An arginine on a strand of YbaB, a conserved DNA-binding protein from Amycolatopsis, lies at the centre of the target site, with glutamates on the helices nearby. The binder is a 126-residue nanobody. Every structure and outcome here is computed by a prediction model, and none is measured.

Target sequence: MDGQLRYRELTSALREIRDALTEVRGIADSPDGLIRATTDGHGRLLELELDPRIYRSSDSQALTTAIADTVHAAAEAAEAEIARIGGKLLTPSTGC

Starting binder: QVQLQESGGGLVMTGGSLRLSCAVSGRISDDYSAAWFRQAPGKEREFVSGMTGDGRITYSADSVKDRFTISRDKTKNTVYLQMNSLKPEDTAVYYCAAAQRPGYVVRLGPELYDYWGQGTQVTVSS

Here is the predicted structure of the unmutated complex.
Amino acid sequence: MDGQLRYRELTSALREIRDALTEVRGIADSPDGLIRATTDGHGRLLELELDPRIYRSSDSQALTTAIADTVHAAAEAAEAEIARIGGKLLTPSTGC
Amino acid sequence: QVQLQESGGGLVMTGGSLRLSCAVSGRISDDYSAAWFRQAPGKEREFVSGMTGDGRITYSADSVKDRFTISRDKTKNTVYLQMNSLKPEDTAVYYCAAAQRPGYVVRLGPELYDYWGQGTQVTVSS
């Protein structure tokens, strides 16, 4: 492989990872649909949406657990996409 | 080969509604993720609204969050953008994009999408 071509391929792939860290949103809903969490590619929590119906329950521990589980699921989804992009650097697809 | 074809654009008054359609054809898995982007004259292409590969979760840019809804009809293999309460600043060419990837994320970057439509013009007059 031409060294100049290889350098351009590597530079493009690194830019793709960099862009994905800020341009990917991992998003998850709780099973009842009352909680939604959104993270970026770094796993940082960007948004947390709570449906007003969550206040019908007085079980704060269950609510806290449901929120934490939802945030974790969003971060895992974003992490999976970053891992997919990293896999492209190691084993480029031929299409199909 | 995968082809995306947008339709439904046009001229509409401020406060009006439009529904854009994106027909998806060719060899693409049923779990592709999809998004709409738009580009106004002199501006960069920007993310509008997107959905995960399973179609269950959507995410929209803050500027359109309460007004635009992305959806998908698997039977017709068509992706929609319902645009309500349109404003002059929504005037742009709207592009449909798809990625051959099941992931449970919404992709905001145009470079993260594999297939693109030709675009459809939406013009919102005062």

Residues are numbered sequentially along each chain, not by an antibody scheme. In the starting model, the binder's CDR3 makes backbone hydrogen bonds from Val106 to target Arg25 and from Leu108 to target Glu23, while its Val105 rests against target Val24, Arg25, Ala77 and Glu81. Binder Tyr59, in CDR2, also hydrogen-bonds to Arg25, and framework Lys65 forms a salt bridge with target Glu47. All changes are made in the binder, each time to the best design so far.

## Gly109→Leu

Problem: A colleague thinks Gly109→Leu, in CDR3, binds more poorly than the starting design. Does the prediction agree?

Solution: Yes, predicted binding is weaker. The glycine only grazes target Glu23, and with leucine the binder cannot be placed confidently. There may be too little room for a bulky side chain. The starting design stays.

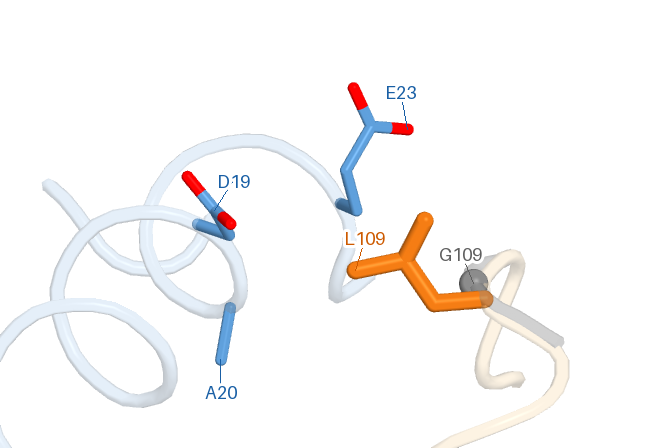
Gly109→Leu, with the old residue in gray, the new in orange, and target Asp19, Ala20 and Glu23 in blue. The close-ups each come from a single predicted structure, whose polar contacts are dashed; the text counts only contacts that most of the models share.

## Pro102→Ser/Tyr104→Arg

Problem: How would you characterise the effect of Pro102→Ser/Tyr104→Arg, both in CDR3?

Solution: Favourable: predicted binding improves. Binder Tyr104 only brushes target Ile27 and Ala77, whereas Arg104 pairs its backbone with that of Ile27. Position 102 goes from no steady contact to a faint one with target Arg84. Longer pairing along the strand plausibly helps, though neither change is tested alone. Both are carried forward.

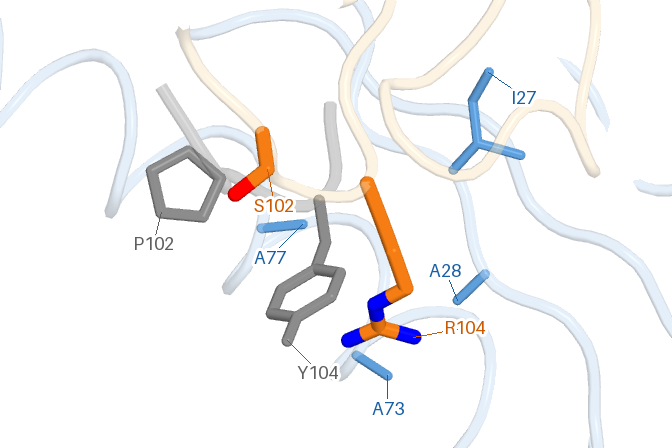
Tyr104→Arg and Pro102→Ser, with target Ile27, Ala28, Ala73 and Ala77.

## Arg107→Val

Problem: Does Arg107→Val, in CDR3, raise, lower or preserve binding?

Solution: It raises predicted binding. The arginine forms a salt bridge with target Glu81 but also lies near the like charge of target Arg84. Valine only skims target Glu23 and Val24, and binder Arg101 now settles against Glu81. Relieving repulsion and admitting Arg101 may outweigh the lost bridge. Val107 is kept.

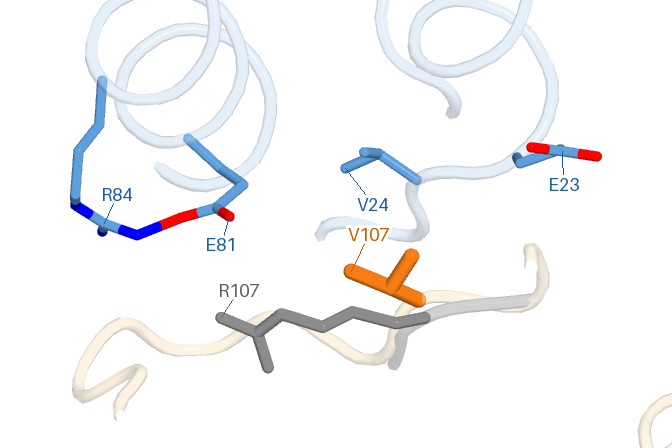
Arg107→Val, with target Glu23, Val24, Glu81 and Arg84.

## Tyr59→Leu/Gly103→Gln/Val107→Asn

Problem: Does Tyr59→Leu/Gly103→Gln/Val107→Asn, spanning CDR2 and CDR3, weaken the interaction?

Solution: Yes, the modelled interaction weakens. Leu59 still leans on target Arg25 but lacks tyrosine's hydrogen bond to it and its packing against target Ile27 and Thr38. Position 103 has no steady contact either way. Binder Asn107 and Ser102 hydrogen-bond to target Glu81, while binder Arg101 loses its packing and salt bridge there. The losses at either 59 or 101 could be responsible, and the mutant is dropped.

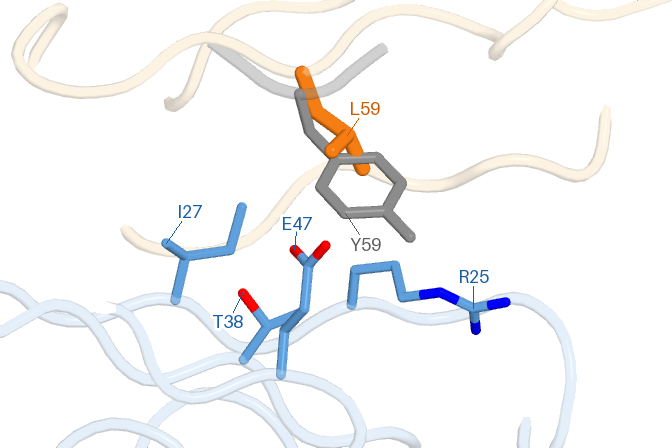
Tyr59→Leu, with target Arg25, Ile27, Thr38 and Glu47.

## Gly109→Ser

Problem: Is it true, as my colleague suspects, that Gly109→Ser binds more poorly than the best design so far?

Solution: No, predicted binding is comparable. Serine sits more closely against target Glu23 than glycine does, and binder Glu111 no longer lies near that like charge, yet no clear gain follows. The position seems to accept a small side chain more readily than leucine. The change is not adopted here.

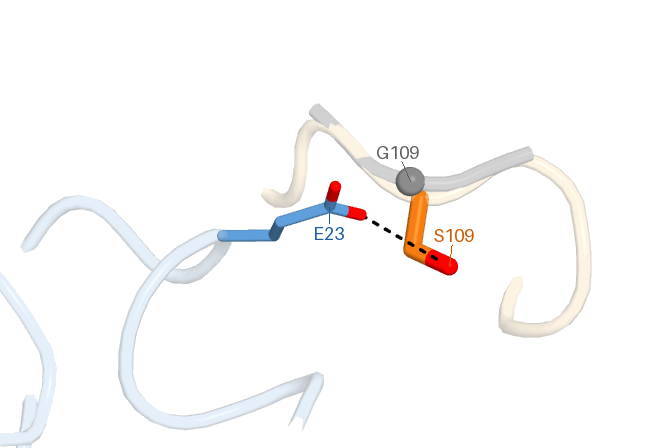
Gly109→Ser, with target Glu23.

## Ile57→Gly/Gly109→Ser/Glu111→Lys

Problem: What is the effect of Ile57→Gly/Gly109→Ser/Glu111→Lys on binding?

Solution: Favourable: computed binding strengthens. In CDR3, Ser109 again meets target Glu23, and Lys111 removes a negative charge from beside it without making a steady contact itself. In CDR2, Gly57 gives up isoleucine's packing against target Ile27, as do binder Tyr59 and Val106. In exchange, Tyr59 reaches target Glu47, binder Arg56 makes a backbone hydrogen bond to target Arg36, and binder Arg104 forms a salt bridge with target Asp29.

Ser109 alone is neutral, so the gain probably needs at least one of the other changes, perhaps through better charge matching. All three are carried forward.

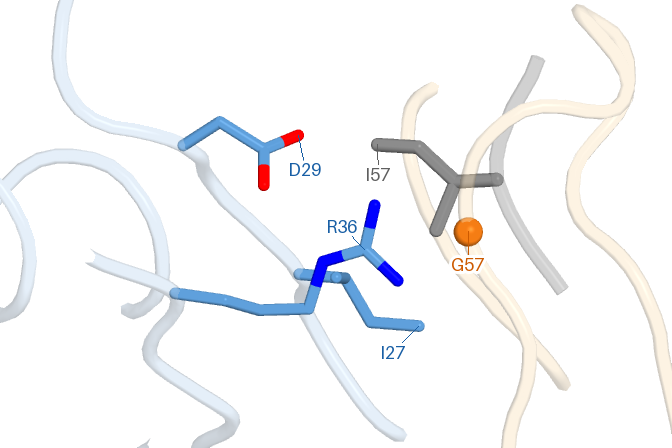
Ile57→Gly, with target Ile27, Asp29 and Arg36.

## Gln100→Asp/Arg101→Gly

Problem: Is binding raised, lowered or preserved by Gln100→Asp/Arg101→Gly, in CDR3?

Solution: It is predicted to be lowered. Neither residue at 100 holds on to the target, while Gly101 forfeits arginine's packing and salt bridge with target Glu81. That loss is the likelier cause, and a new hydrogen bond from binder Arg104 to the backbone of target Ile27 does not appear to offset it. Neither change is kept.

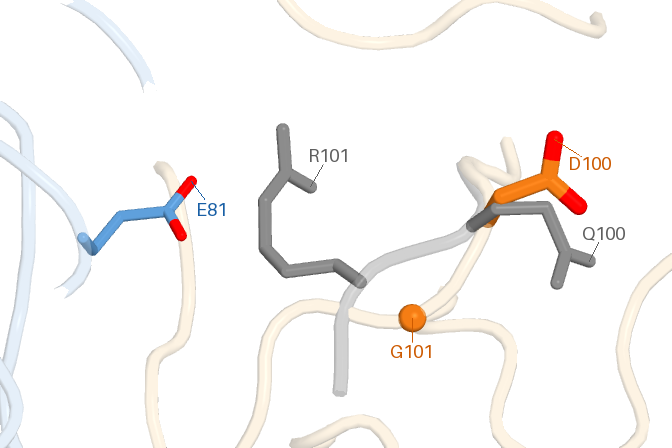
Arg101→Gly and Gln100→Asp, with target Glu81.

## Gln100→Asp

Problem: Does Gln100→Asp by itself weaken the interaction?

Solution: No, the predicted interaction is essentially unaffected. Glutamine and aspartate both lack steady target contacts, which points to position 101 as the source of the previous loss. Gln100 stays.

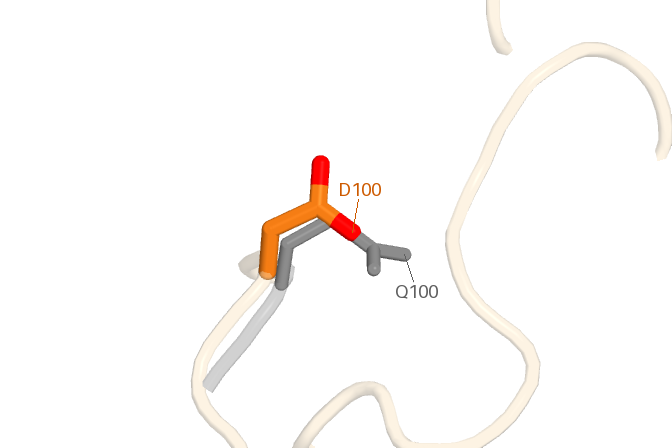
Gln100→Asp, with no target residue near enough to be drawn.

## Gly57→Ser/Arg104→Gly/Leu108→Ser

Problem: My colleague expects Gly57→Ser/Arg104→Gly/Leu108→Ser to bind more poorly than the best design so far. What is your opinion?

Solution: The prediction agrees, and the loss is large. Gly104 and Ser108 keep their backbone pairing, but arginine's salt bridge with target Asp29 and leucine's packing against target Glu23 and Arg25 disappear. Binder Tyr59 also leaves target Glu47. Ser57 gains packing against target Ile27, and Ser108 a hydrogen bond to the Glu23 backbone. The pairing seems to need side-chain support, though no single change can be blamed. The mutant is discarded.

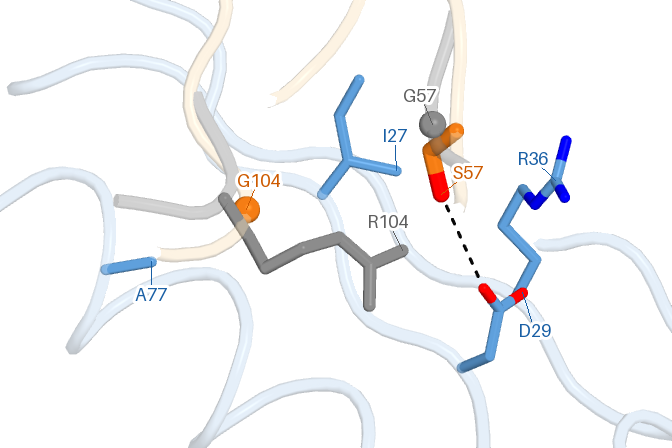
Arg104→Gly and Gly57→Ser, with target Ile27, Asp29, Arg36 and Ala77.

## Thr52→Ser/Arg101→Gly

Problem: How does Thr52→Ser/Arg101→Gly affect binding?

Solution: Unfavourably: predicted binding suffers. In CDR2, Ser52 loses threonine's glancing contact with target Ile27, and Gly101 again cannot engage target Glu81. Binder Val105 also slips off target Val24. The missing salt bridge is shared with the earlier Gly101 mutant, making it the main suspect. Both changes are set aside.

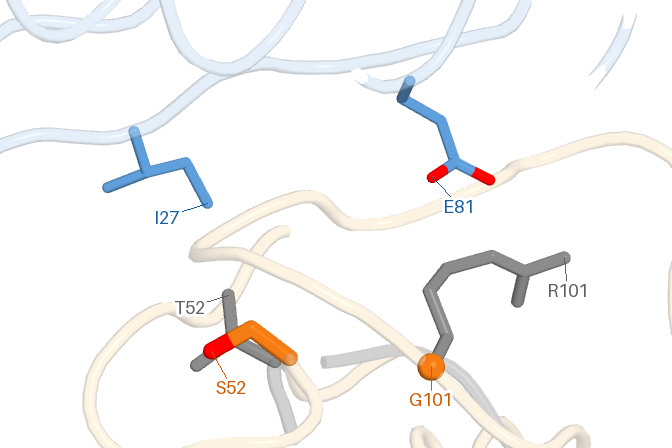
Arg101→Gly and Thr52→Ser, with target Ile27 and Glu81.

## Arg101→Gly

Problem: Does Arg101→Gly alone raise, lower or preserve binding?

Solution: It lowers computed binding. The packing and salt bridge with target Glu81 give way to a marginal contact with target Arg84. This change is enough to account for both double mutants that contain it, and suggests that Glu81 needs a positive partner. Arg101 stays.

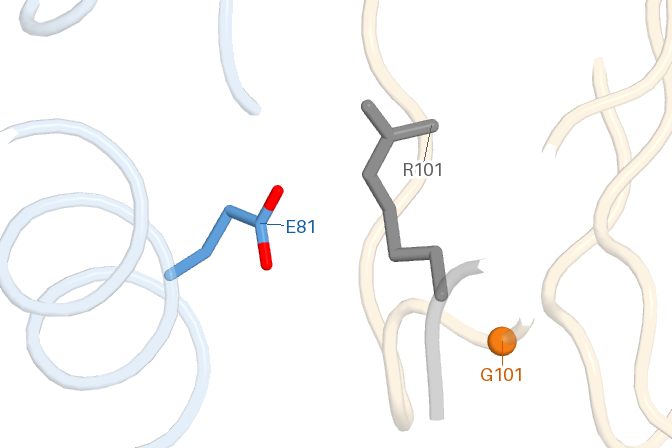
Arg101→Gly, with target Glu81.

## Thr52→Ser

Problem: Does Thr52→Ser alone weaken the interaction?

Solution: No, the modelled interaction is about the same. The light touch on target Ile27 goes, as does the contact of binder Val105 with target Val24, while binder Arg104 gains packing against Ile27. These shifts appear either minor or mutually offsetting. Thr52 is retained.

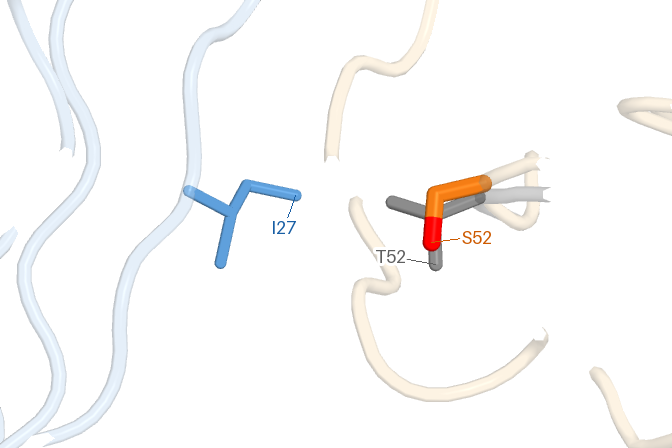
Thr52→Ser, with target Ile27.

## Val106→Leu

Problem: Is my colleague justified in thinking that Val106→Leu, in CDR3, binds more poorly than the best design so far?

Solution: Yes, it is predicted to bind far more poorly. Leucine keeps the backbone bond to target Arg25 and adds packing against Arg25 and Ile27. Its neighbours shift, however: despite some new packing elsewhere, binder Arg104 loses its salt bridge with target Asp29, and binder Val105 leaves target Val24. The longer side chain may unseat the loop, although the contacts do not fully explain so large a drop. Val106 stays.

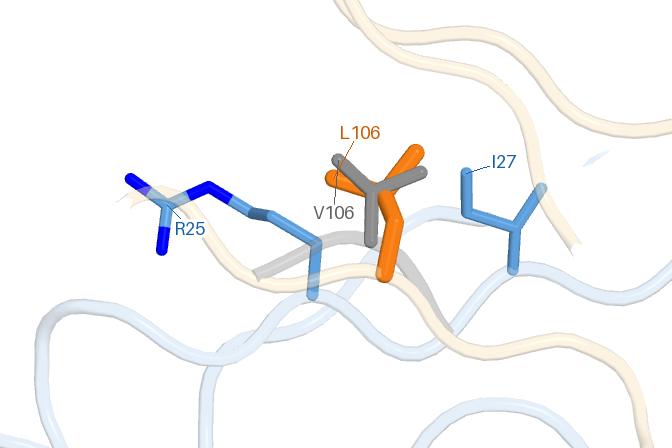
Val106→Leu, with target Arg25 and Ile27.

## Gly103→Leu/Val107→Thr/Leu108→Gly

Problem: How would you describe the effect of Gly103→Leu/Val107→Thr/Leu108→Gly, all in CDR3?

Solution: Very unfavourable: predicted binding falls sharply. Beforehand, Gly103 has no steady contact, Val107 lightly meets target Glu23, Val24 and Glu81, and Leu108 lies against target Glu23 and Arg25. The mutant yields no reliable arrangement from which to read new contacts. Removing the Leu108 side chain is a plausible cause, but the other changes may contribute. None is kept.

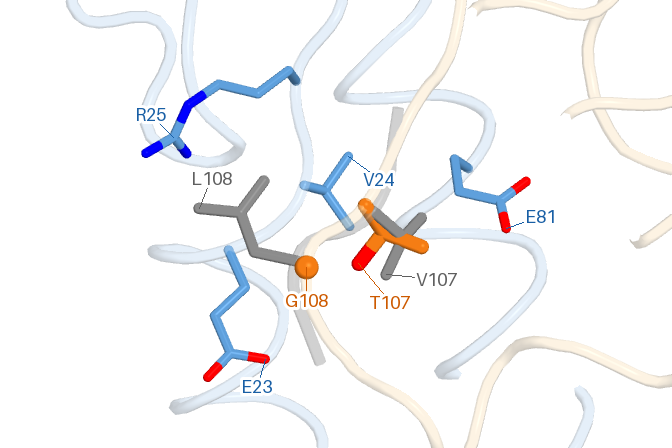
Leu108→Gly and Val107→Thr, with target Glu23, Val24, Arg25 and Glu81.

## Gly57→Arg/Val106→Gly/Val107→Ile

Problem: Will Gly57→Arg/Val106→Gly/Val107→Ile raise, lower or preserve binding?

Solution: It greatly lowers predicted binding. Where glycine hardly reaches the target, Arg57 lies against target Ile27, Ala28 and Arg36, hydrogen-bonds to the Ile27 backbone and forms a salt bridge with target Asp29. Gly106 keeps its backbone bond, and Ile107 remains peripheral. Binder Tyr59, though, gains Ile27 at the cost of its hydrogen bond to target Arg25 and its packing against Arg25 and Thr38. A displaced tyrosine or a floppier CDR3 may outweigh the new contacts. The mutant is dropped.

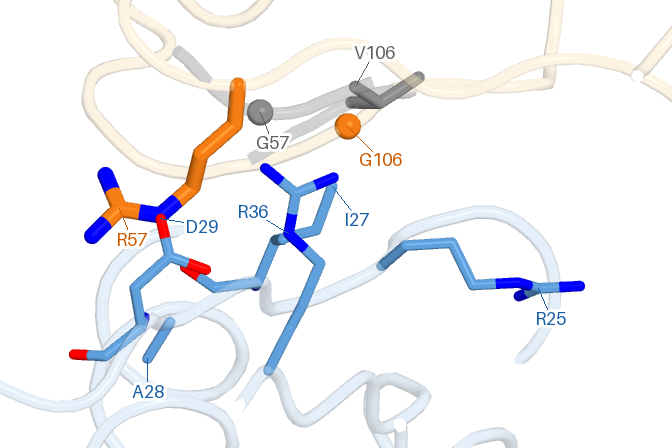
Gly57→Arg and Val106→Gly, with target Arg25, Ile27, Ala28, Asp29 and Arg36.

## Ala99→Arg/Arg101→Gly

Problem: Does Ala99→Arg/Arg101→Gly, in CDR3, weaken the interaction?

Solution: No, predicted binding is essentially unchanged. Gly101 loses the salt bridge with target Glu81, but Arg99 supplies one where alanine has no steady contact, albeit near the like charge of target Arg84. Since Arg101→Gly alone does worse, Arg99 appears to compensate by delivering the charge from another position. With no net gain, the pair is not adopted.

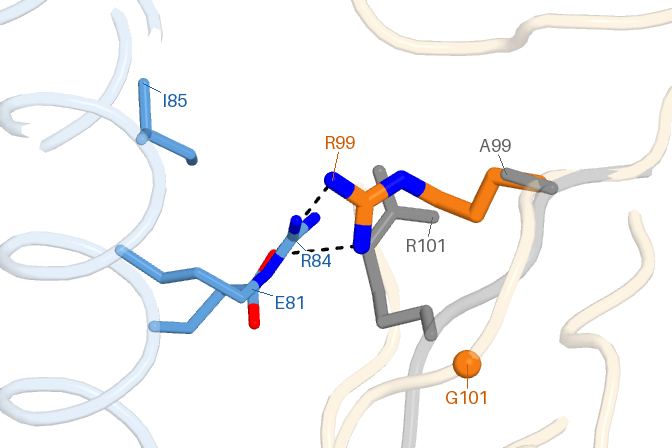
Arg101→Gly and Ala99→Arg, with target Glu81, Arg84 and Ile85.

## Arg104→Tyr/Val105→Ala/Leu108→His

Problem: A colleague believes Arg104→Tyr/Val105→Ala/Leu108→His binds more poorly than the best design so far. Is that so?

Solution: Yes, computed binding is far weaker. The changes remove the charge that pairs with target Asp29, shrink the valine lodged between the target's strand and helix, and put a polar ring where leucine covers target Glu23 and Arg25. The binder's placement becomes uncertain, so the contacts cannot show which matters most. All three are rejected.

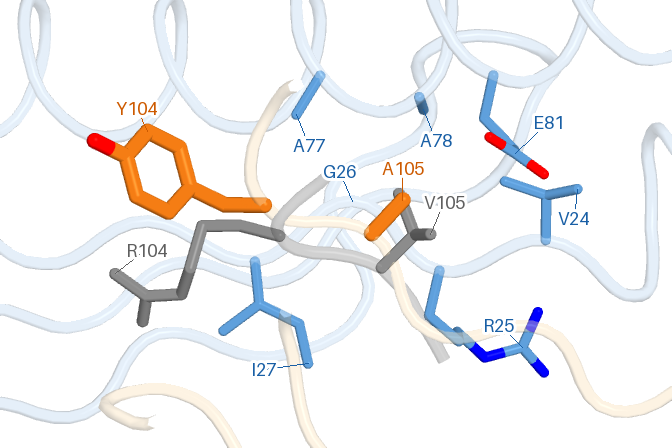
Arg104→Tyr and Val105→Ala, with target residues including Val24, Arg25, Ile27, Ala77 and Glu81.

## Val107→Tyr

Problem: What effect does Val107→Tyr have on binding?

Solution: An unfavourable one: predicted binding suffers. Tyrosine turns valine's light contacts into packing against target Val24 and Glu81, and hydrogen-bonds to Glu81. Binder Arg101 shifts its packing from Glu81 to target Arg84. Like arginine and asparagine at 107, tyrosine may compete with Arg101 for the glutamate. Val107 stays.

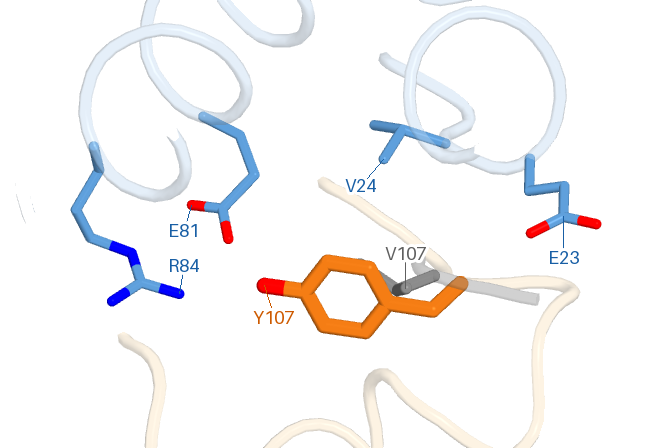
Val107→Tyr, with target Glu23, Val24, Glu81 and Arg84.

## What this target wants

The best design overall combines Ile57→Gly/Pro102→Ser/Tyr104→Arg/Arg107→Val/Gly109→Ser/Glu111→Lys. It is predicted to bind far better than the start, with a confidently modelled interface.

Final binder: QVQLQESGGGLVMTGGSLRLSCAVSGRISDDYSAAWFRQAPGKEREFVSGMTGDGRGTYSADSVKDRFTISRDKTKNTVYLQMNSLKPEDTAVYYCAAAQRSGRVVVLSPKLYDYWGQGTQVTVSS

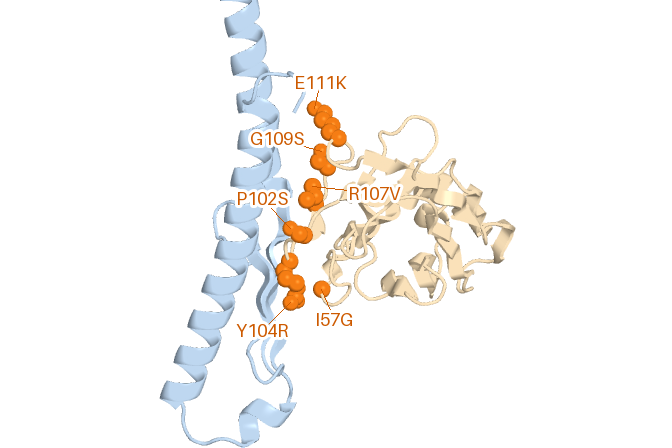
The whole final complex, with the target pale blue, the binder pale orange and the side chains that differ from the start as orange spheres.

The predictions favor a CDR3 whose backbone at 104, 106 and 108 pairs with target Ile27, Arg25 and Glu23. Along that stretch they prefer arginine at 104, within reach of target Asp29, compact valines at 105 and 106, and leucine at 108. Of these positions, only 106 is tested alone. Outside CDR3, the best model keeps binder Tyr59 against target Arg25, the backbone of binder Arg56 bonded to target Arg36, and binder Lys65 paired with target Glu47.

They also favor an arginine for target Glu81, supplied from binder position 101 or 99, with a modest nonpolar residue at 107 that leaves it room. The best design has a small residue at 109 and no negative charge at 111, near target Glu23. Binder positions 52 and 100 tolerate the changes tried.

The predictions argue against leucine at 106 or 109, against stripping the side chains from 104 and 108, and against displacing Tyr59 or crowding Glu81 from 107. Added contacts are a poor guide on their own, because several mutants gain them locally, disturb a neighbour and are predicted to bind more weakly.